Scientist: The target is a helix-turn-helix type 11 domain-containing protein from Nostocaceae: MTQVNCSTEVRERTEIIISSDMISLYEKQFSRQEVAKELNISVRTLTRYLEFAIGLIPDLSVYVDEFGTLNRRRIDSCHVEYLREVTDLLKNFSKERVISILTRKYSPIEND

The starting design is an antibody Fv, numbered sequentially along each chain: VH: EVQLQQSGPELVKPGASVKMSCKASGYNFTIFFMHWVKQKPGQGLEWIGYIYPLEGYTKYNEKFKGKATLTSDKSSSTAYMELSSLTSEDSAVYYCARFYVKNYWGQGTLVTVSA VL: DIVMTQSPATLSVTPGDRVSLSCRASQSVGSYLHWYRQKSHESPRLLIKYASTLASGIPSRFSGSGSGSDFTLSINSVEPEDVGVYYCQNTYQGTYTFGSGTKLEIK

The two are predicted to dock like this:
């Protein structure tokens, strides 16, 4: 499976012509079952990690409404790497440490 | 509808402590940071810190470490701020705010420290 | 610490005027810069997020521009209801620093 670089900094710095093949990769979406399988976790664990990460990673706000209800939106390919990052961090660090790392990196505020 | 309802005004003496509340309604309290912001009369906004109620994690502006203590109660969807060792410099309106996914502010709590 | 400097401190205008409010950061904050308006005796209200994106329910006469360390809030035709204090806010790297404020008055 081809990894897509979803870094906002990288996308903003590269003002090059993007081929139609690259556009197709950016638009791919996965079911939560597919993401859970890719990350080698249960769907229930994926839901817990998504809920944990929504307040820490602004790009993940598309999966929650203003009332805090998780929607059933399929996972954008760009966002799988956020969930992999969360999964890997939680394997190696306490939740407190993970919150500190992610809040420094992502600076959460209102995102449409 | 999302609402942040703050506790009423406080008149307190120097050296005392005060604890104010911010009750959230209309949304899942636990997954959104709750921020606190100070505004002295006629002056600008100053960020105090936040609490992440899901995990109980707090972060403070260095200026307010030792002055402010942020807590929450998930069962009542209420965030709290305690200010200790009050001086006249602590006289201000204090706001709670949720900045993320949508931006919501409480109405403010006026604290007056009077000798 | 990132210092947010707003200018001018006070701006007196006539309804219908075009105005620009400046916010400068002591170091780059990328696009993590937001604008609020606070009317007298009210809580602040978000106007612009991420330097240039209009917040929900905000009139189109408001716009924002800039990136890095220099940012501008523009009002293309000031209305009497726009009286208040305007604050920029930096959220870069998990900080939440407000600027000094610009007071907008009607002559």
């Amino acid at each position: 499976m081809t990894q897509v670089n979803c870094s906002t900094e990288v996308r903003e710095r590269t003002e090059i012509i993007i081929s139609s093949d690259m556009i197709s990769l950016y638009e791919k979406q996965f079911s939560r079952q597919e993401v859970a399988k890719e990350l080698n976790i249960s769907v229930r664990t994926l839901t817990r990690y998504l809920e944990f990460a929504i307040g820490l990673i602004p790009d993940l706000s598309v999966y929650v409404d203003e009332f805090g209800t998780l929607n059933r939106r399929r996972i954008d390919s760009c966002h799988v790497e956020y969930l992999r990052e969360v999964t890997d961090l939680l394997k190696n660090f306490s939740k407190e440490r993970v919150i500190s790392i992610l809040t420094r990196k992502y600076s959460p505020i209102e995102n449409d | 509808e999302v609402q942040l309802q703050q506790s009423g005004p406080e008149l307190v003496k120097p050296g005392a402590s005060v604890k104010m509340s911010c009750k959230a309604s209309g949304y899942n309290f636990t997954i959104f940071f709750m921020h606190w912001v100070k505004q002295k009369p006629g002056q600008g906004l100053e960020w105090i810190g936040y609490i992440y109620p899901l995990e109980g994690y707090t972060k403070y502006n260095e200026k307010f470490k030792g002055k402010a203590t942020l807590t929450s109660d998930k069962s009542s969807s209420t965030a709290y701020m305690e200010l200790s060792s009050l001086t006249s410099e602590d006289s201000a309106v204090y706001y709670c705010a949720r900045f993320y996914v949508k931006n919501y502010w409480g109405q403010g709590t006026l604290v007056t420290v009077s000798a | 610490d990132i210092v947010m400097t707003q200018s001018p401190a006070t701006l007196s205008v006539t309804p219908g005027d075009r105005v620009s409010l400046s916010c400068r950061a002591s170091q780059s904050v990328g696009s993590y810069l937001h604008w609020y308006r606070q009317k007298s005796h009210e809580s602040p209200r978000l106007l612009i997020k991420y330097a240039s994106t209009l917040a929900s329910g905000i009139p189109s006469r408001f716009s924002g521009s800039g990136s890095g360390s220099d940012f501008t809030l523009s009002i293309n035709s000031v209305e009497p209801e726009d009286v208040g204090v305007y604050y920029c806010q930096n959220t870069y790297q998990g900080t939440y620093t407000f600027g000094s404020g610009t007071k907008l008055e009607i002559k």

How does it sit?

Colleague: Every structure and outcome here is predicted, not measured. Heavy CDR-H1 lies against target F67 and G68, while CDR-H2 covers target F52 and the helix bearing K95, E96 and I99. In CDR-H3, heavy Y100 nestles among target I54, G55, P58, P108 and I109, and its neighbors meet target E66 and E110. The light chain runs along the target's tail, S107 to D112. I'll call the best design so far the template.

Scientist: Can heavy V101E be regarded as beneficial?

Colleague: No, it is predicted to be highly detrimental. Heavy V101 rests against target E66, and the mutant cannot be placed reliably. A carboxylate beside that glutamate plausibly causes repulsion.

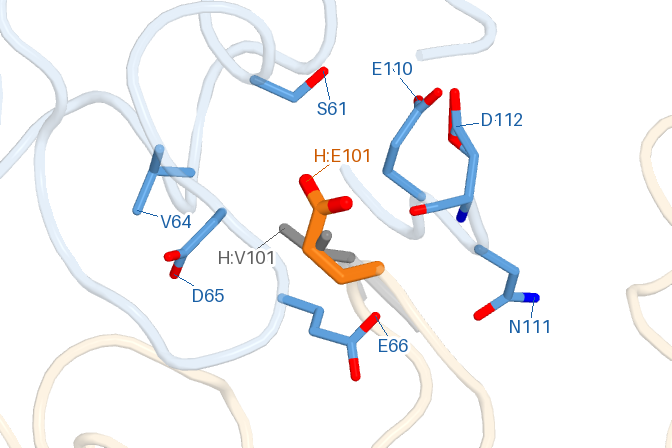
Heavy V101E near target E66, E110 and D112, with the old side chain gray, the new one orange and target residues blue. Only one of the repeated predictions is pictured each time, with dashes for its possible hydrogen bonds; the text follows the consensus of the predictions, so the two can differ.

Scientist: I'm worried heavy R98E might wreck binding. Should I be?

Colleague: Yes, binding is predicted to worsen. Heavy R98 hydrogen-bonds to the backbone of target E66. The mutant's placement is uncertain, but glutamate cannot donate that bond and reverses the charge near an acidic residue.

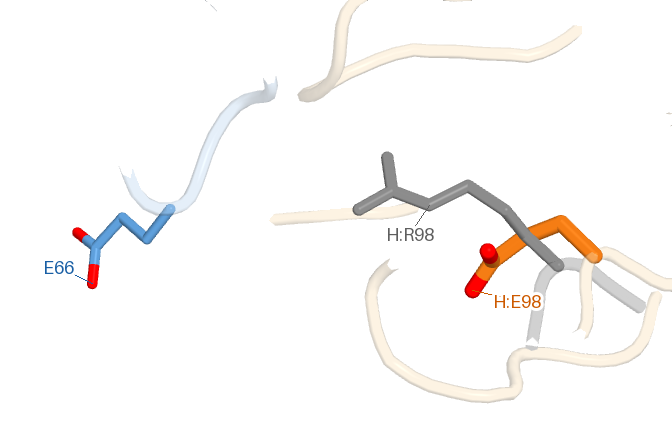
Heavy R98E beside target E66.

Scientist: True or false: heavy K102N with heavy Y104H changes binding very little.

Colleague: False; predicted binding deteriorates sharply. Heavy K102 touches target E66 and heavy Y104 hydrogen-bonds to it. The mutant has no dependable structure. Losing a positive charge there may hurt, but the substitutions can't be separated.

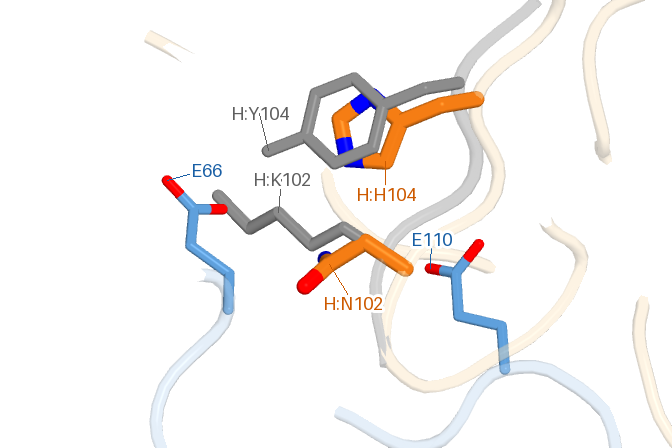
Heavy K102N and Y104H with target E66 and E110.

Scientist: Is heavy Y100F with light Y32W beneficial?

Colleague: No, the pair is computed to be detrimental. Heavy Y100 hydrogen-bonds to the backbone of target I54 and I57, and light Y32 touches target S107. Phenylalanine lacks the hydroxyl and tryptophan adds bulk. Either could matter, and the mutant's arrangement is unresolved.

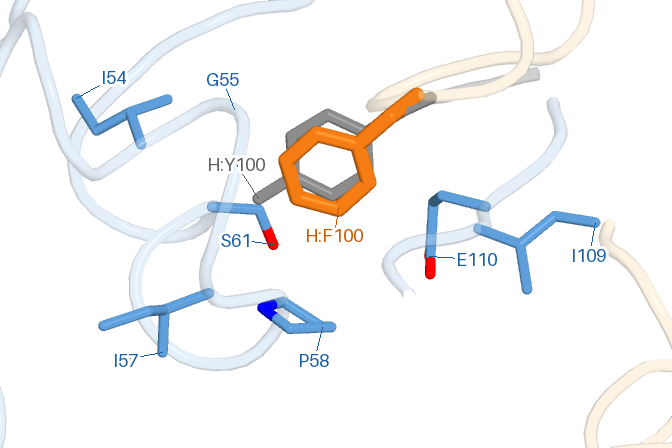
Heavy Y100F among target I54, I57 and P58.

Scientist: Should I worry about heavy F33Y with heavy Y57H?

Colleague: No, they seem to leave predicted binding alone. Heavy Y33 keeps target L56 and T103 and adds a hydrogen bond to T103. Heavy H57 keeps target I99 but lets go of E96, and some contacts fade elsewhere. Gains and losses may cancel.

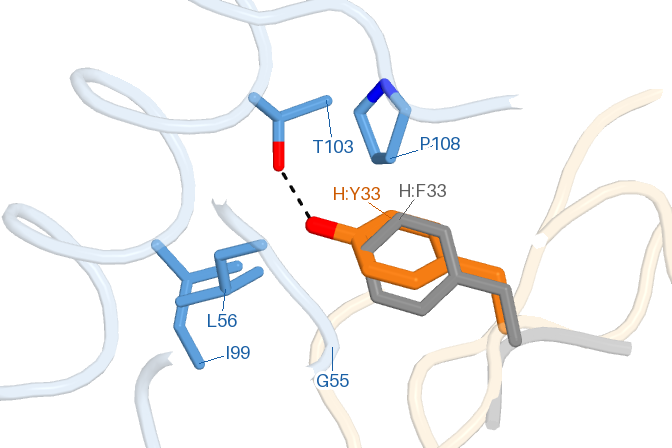
Heavy F33Y beside target L56 and T103.

Scientist: True or false: light T91N makes little difference.

Colleague: False; predicted binding improves greatly, and this becomes the template. The backbone of light 91 already hydrogen-bonds to target S107. Asparagine keeps that, lies closer against S107 and bonds to its backbone too. Its amide probably suits the exposed backbone of this tail, outweighing a lost bond between light Y50 and target I109.

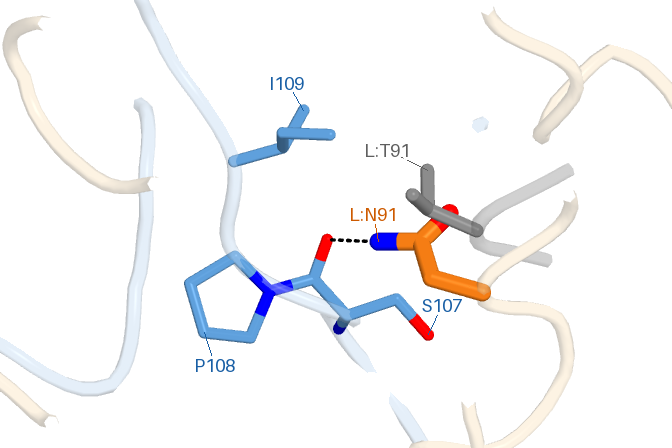
Light T91N beside target S107, P108 and I109.

Scientist: Does heavy G26R with heavy F33M help?

Colleague: Yes, the pair is predicted to be beneficial, and both join the template. Heavy 26 only grazes target F67, before and after. Heavy 33 trades target L56 and T103 for P108, and heavy Y57 picks up target S100. Flexible methionine may fit better between helix and tail, though neither substitution is isolated.

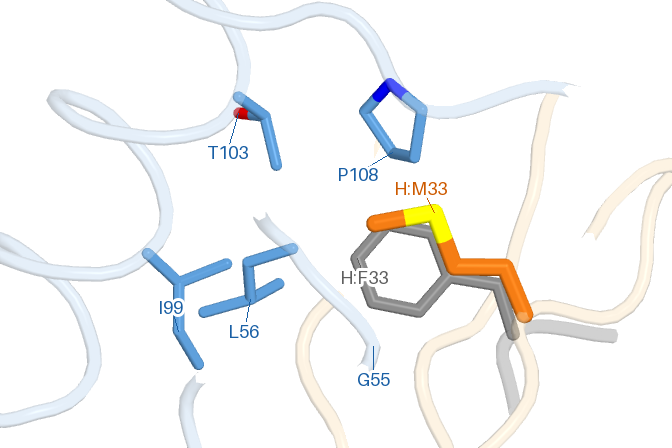
Heavy F33M among target L56, T103 and P108.

Scientist: Might heavy Y104F wreck binding?

Colleague: No, predicted binding holds steady, and the template stays. The hydrogen bond to target E66 goes, and phenylalanine hardly reaches that residue. The hydroxyl appears dispensable.

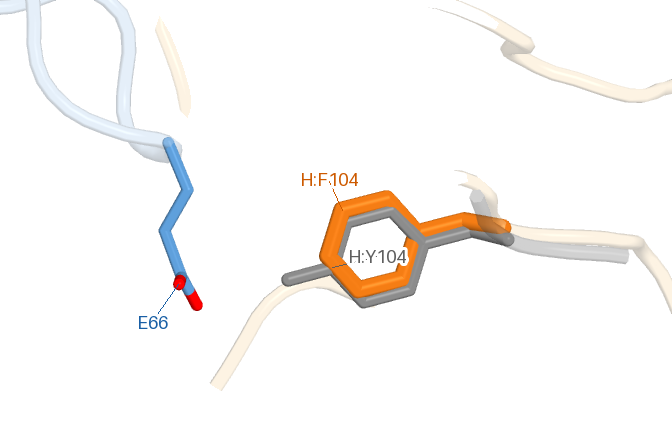
Heavy Y104F beside target E66.

Scientist: True or false: heavy L54P with light Y50F changes little.

Colleague: False; modelled binding falls steeply. Heavy L54 leans on target F52, whereas proline makes no lasting contact, and nearby contacts with target E51, L56 and P108 disappear. Light F50 still meets target I109. I suspect proline disturbs CDR-H2, but the lost hydroxyl could contribute.

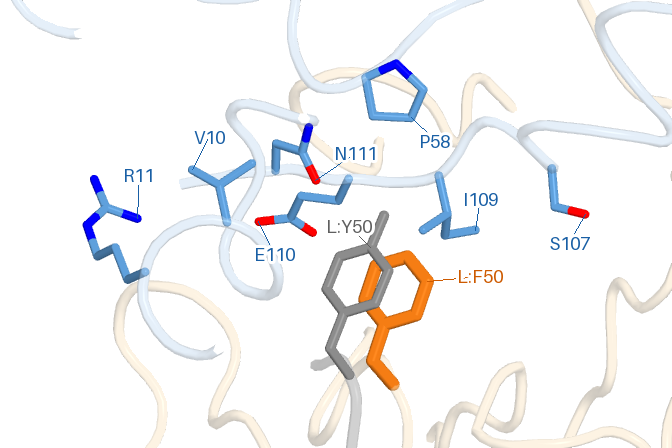
Light Y50F near target I109, E110 and N111.

Scientist: Can heavy I31Y with heavy Y57F be called beneficial?

Colleague: No, the prediction is strongly detrimental. Heavy Y31 keeps target E51 and G68 and adds I54, while heavy F57 retains target E96, I99 and S100. The contacts don't explain the drop; touching more of the target is no guarantee.

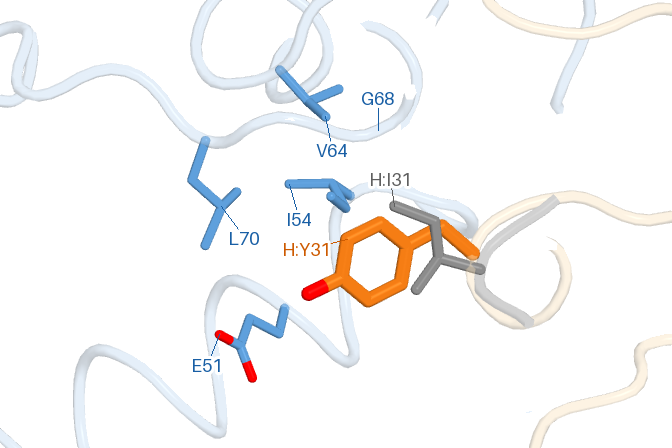
Heavy I31Y among target E51, I54 and G68.

Scientist: Should heavy R98N with light Y50E worry me?

Colleague: Yes, binding is predicted to worsen greatly. Heavy N98 loses the bond to target E66's backbone. Light 50 gives up its ring against target I109 and puts a negative charge near target E9. Both lost contact and repulsion are plausible causes.

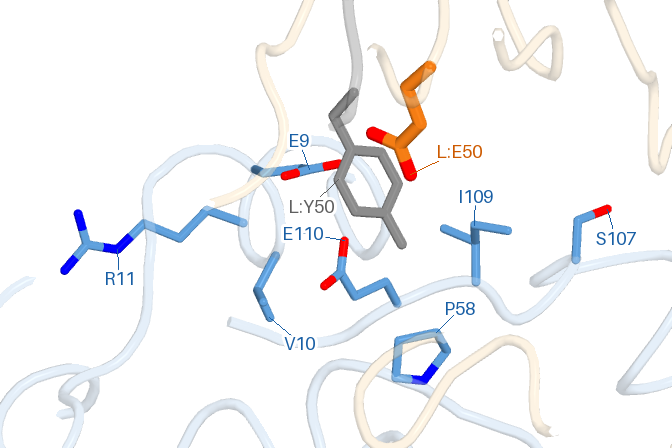
Light Y50E near target E9 and I109.

Scientist: True or false: light Q93G changes binding very little.

Colleague: True, as modelled, so the template keeps glutamine. In this template light Q93 only skims target T103, R104 and S107, as does glycine. The side chain seems to contribute little.

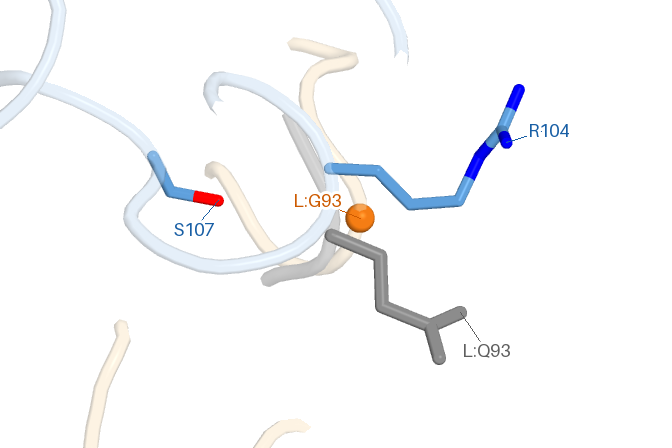
Light Q93G near target R104 and S107.

Scientist: Is light G94Q beneficial?

Colleague: No, it is predicted to be very detrimental. Light G94 hydrogen-bonds through its backbone to target S107. Glutamine instead bonds to target T103 and the backbone of S100, while heavy M33 and light Y96 both lose target P108. The added side chain apparently dislodges the tail, and the new bonds don't compensate.

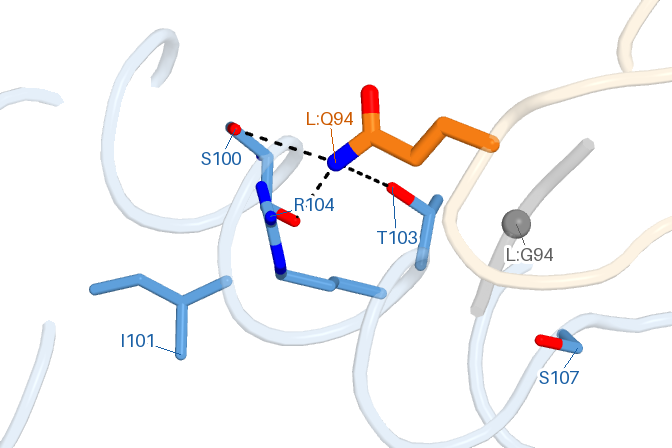
Light G94Q among target S100, T103 and S107.

Scientist: I'm uneasy about heavy F32V. Should I be?

Colleague: Yes, expected binding is much weaker. The heavy F32 ring lies against target G68, where the absence of a side chain allows close approach. Valine makes no stable contact, probably because it is too short.

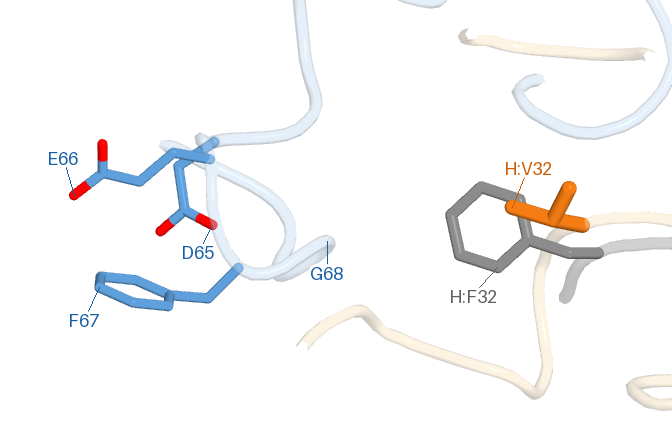
Heavy F32V near target F67 and G68.

Scientist: True or false: heavy Y52F with heavy Y100K hardly matters.

Colleague: False; predicted binding deteriorates. Heavy 52 keeps its nonpolar contacts but loses its hydrogen bond to target F52's backbone. Heavy K100 still bonds to target I54's backbone, but loses the bond to I57 and the ring's broad contact, including P58, P108 and I109. Lysine seems a poor filler for that largely nonpolar site, though the blame may be shared.

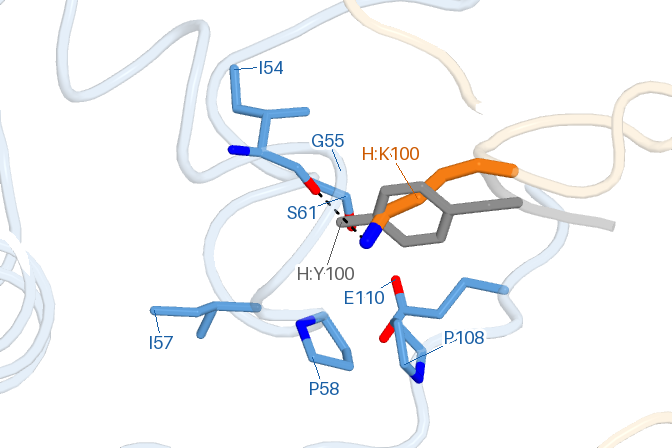
Heavy Y100K among target I54, I57, P58 and P108.

Scientist: Does heavy R98G with heavy Y104L help engagement?

Colleague: No, it is computed to be severely detrimental. Both positions lose their hydrogen bonds to target E66 and drop out of contact. Since heavy Y104F shed its bond harmlessly, the missing arginine or aromatic ring is the likelier cause.

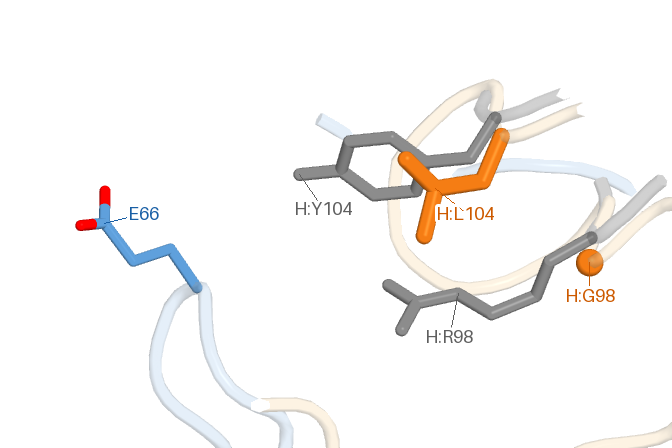
Heavy R98G and Y104L beside target E66.

Scientist: Could heavy I31L with heavy Y57N damage binding?

Colleague: Yes, it is predicted to worsen. Heavy L31 keeps target G68 but swaps E51 for G55. Heavy N57 keeps target I99 and bonds to E96's backbone, but loses S100. Heavy Y52 and E55 also lose interactions with target F52, so CDR-H2 may sit less well, through either substitution.

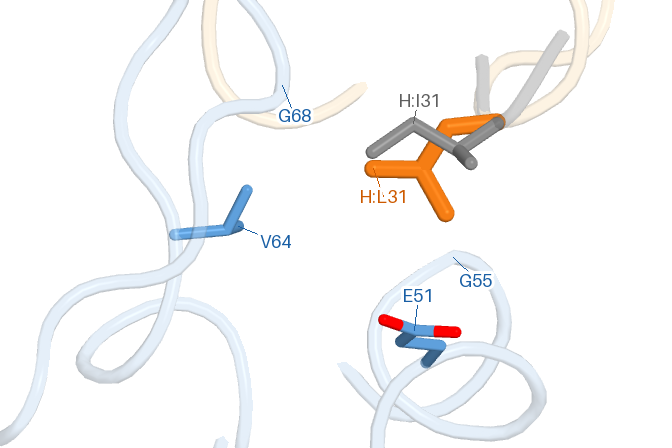
Heavy I31L among target E51, G55 and G68.

Scientist: True or false: heavy V101P with light Q93G changes very little.

Colleague: False; predicted binding improves, and both enter the template. Light 93 stays peripheral, and Q93G alone was neutral, which points to the proline. Heavy 101 gives up target E66 and a backbone bond to N111, only brushing E110 and N111. Heavy R98 also releases target E66, heavy K102 moves from E66 to E110, and heavy N28 and F32 gain contacts with target G68 and I54, respectively. Proline may hold CDR-H3 in a favorable shape.

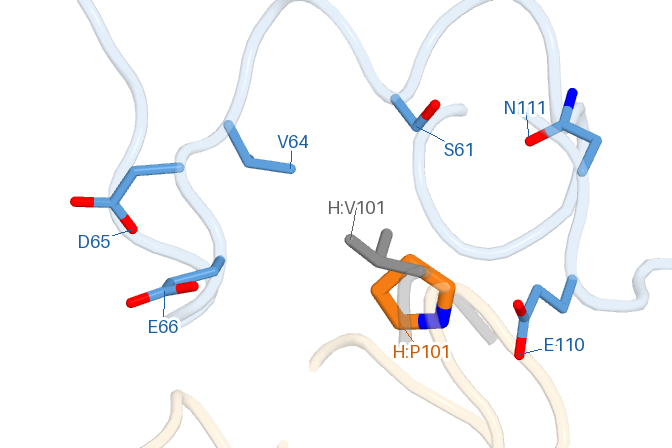
Heavy V101P near target E66, E110 and N111.

Scientist: Which design comes out best overall?

Colleague: That one, with far better predicted binding than the start and a confidently modelled interface. It carries heavy G26R, F33M and V101P, plus light T91N and Q93G: VH: EVQLQQSGPELVKPGASVKMSCKASRYNFTIFMMHWVKQKPGQGLEWIGYIYPLEGYTKYNEKFKGKATLTSDKSSSTAYMELSSLTSEDSAVYYCARFYPKNYWGQGTLVTVSA VL: DIVMTQSPATLSVTPGDRVSLSCRASQSVGSYLHWYRQKSHESPRLLIKYASTLASGIPSRFSGSGSGSDFTLSINSVEPEDVGVYYCQNNYGGTYTFGSGTKLEIK

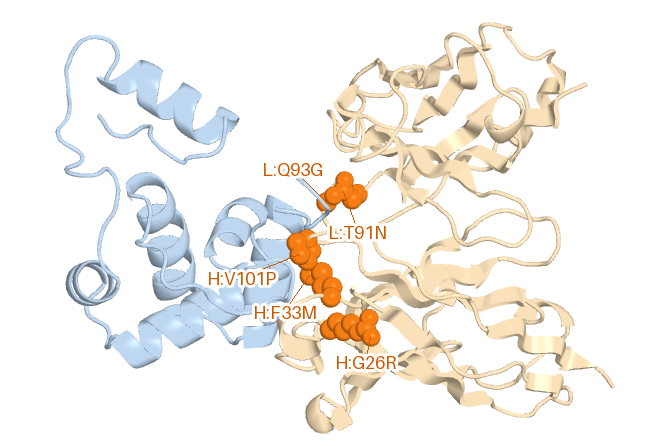
The final complex, with the target pale blue, the binder pale orange and side chains that differ from the start as orange spheres.

Scientist: So what does this target want from a binder?

Colleague: The predictions favor a close hold on its tail. Light N91's amide and light G94's backbone meet target S107, light Y50 and Y96 cover target I109, and light K49 pairs with target E110 and D112. Heavy Y100 bridges the tail and the target's I54 to P58 stretch, and heavy F32 supplies a ring against target G68.

They also favor methionine at heavy 33 and proline at heavy 101, and keeping heavy I31, Y52, L54, R98 and K102, though much of that evidence comes from paired substitutions. Heavy R98 may matter for charge or loop support, since its bond to target E66 proves expendable. Light 93 and the heavy Y104 hydroxyl look optional.

They disfavor acidic residues at heavy 98 and 101, and probably light 50, along with shrinking heavy F32 or enlarging light G94. An extra hydrogen bond seems a poor trade if it displaces the target's tail.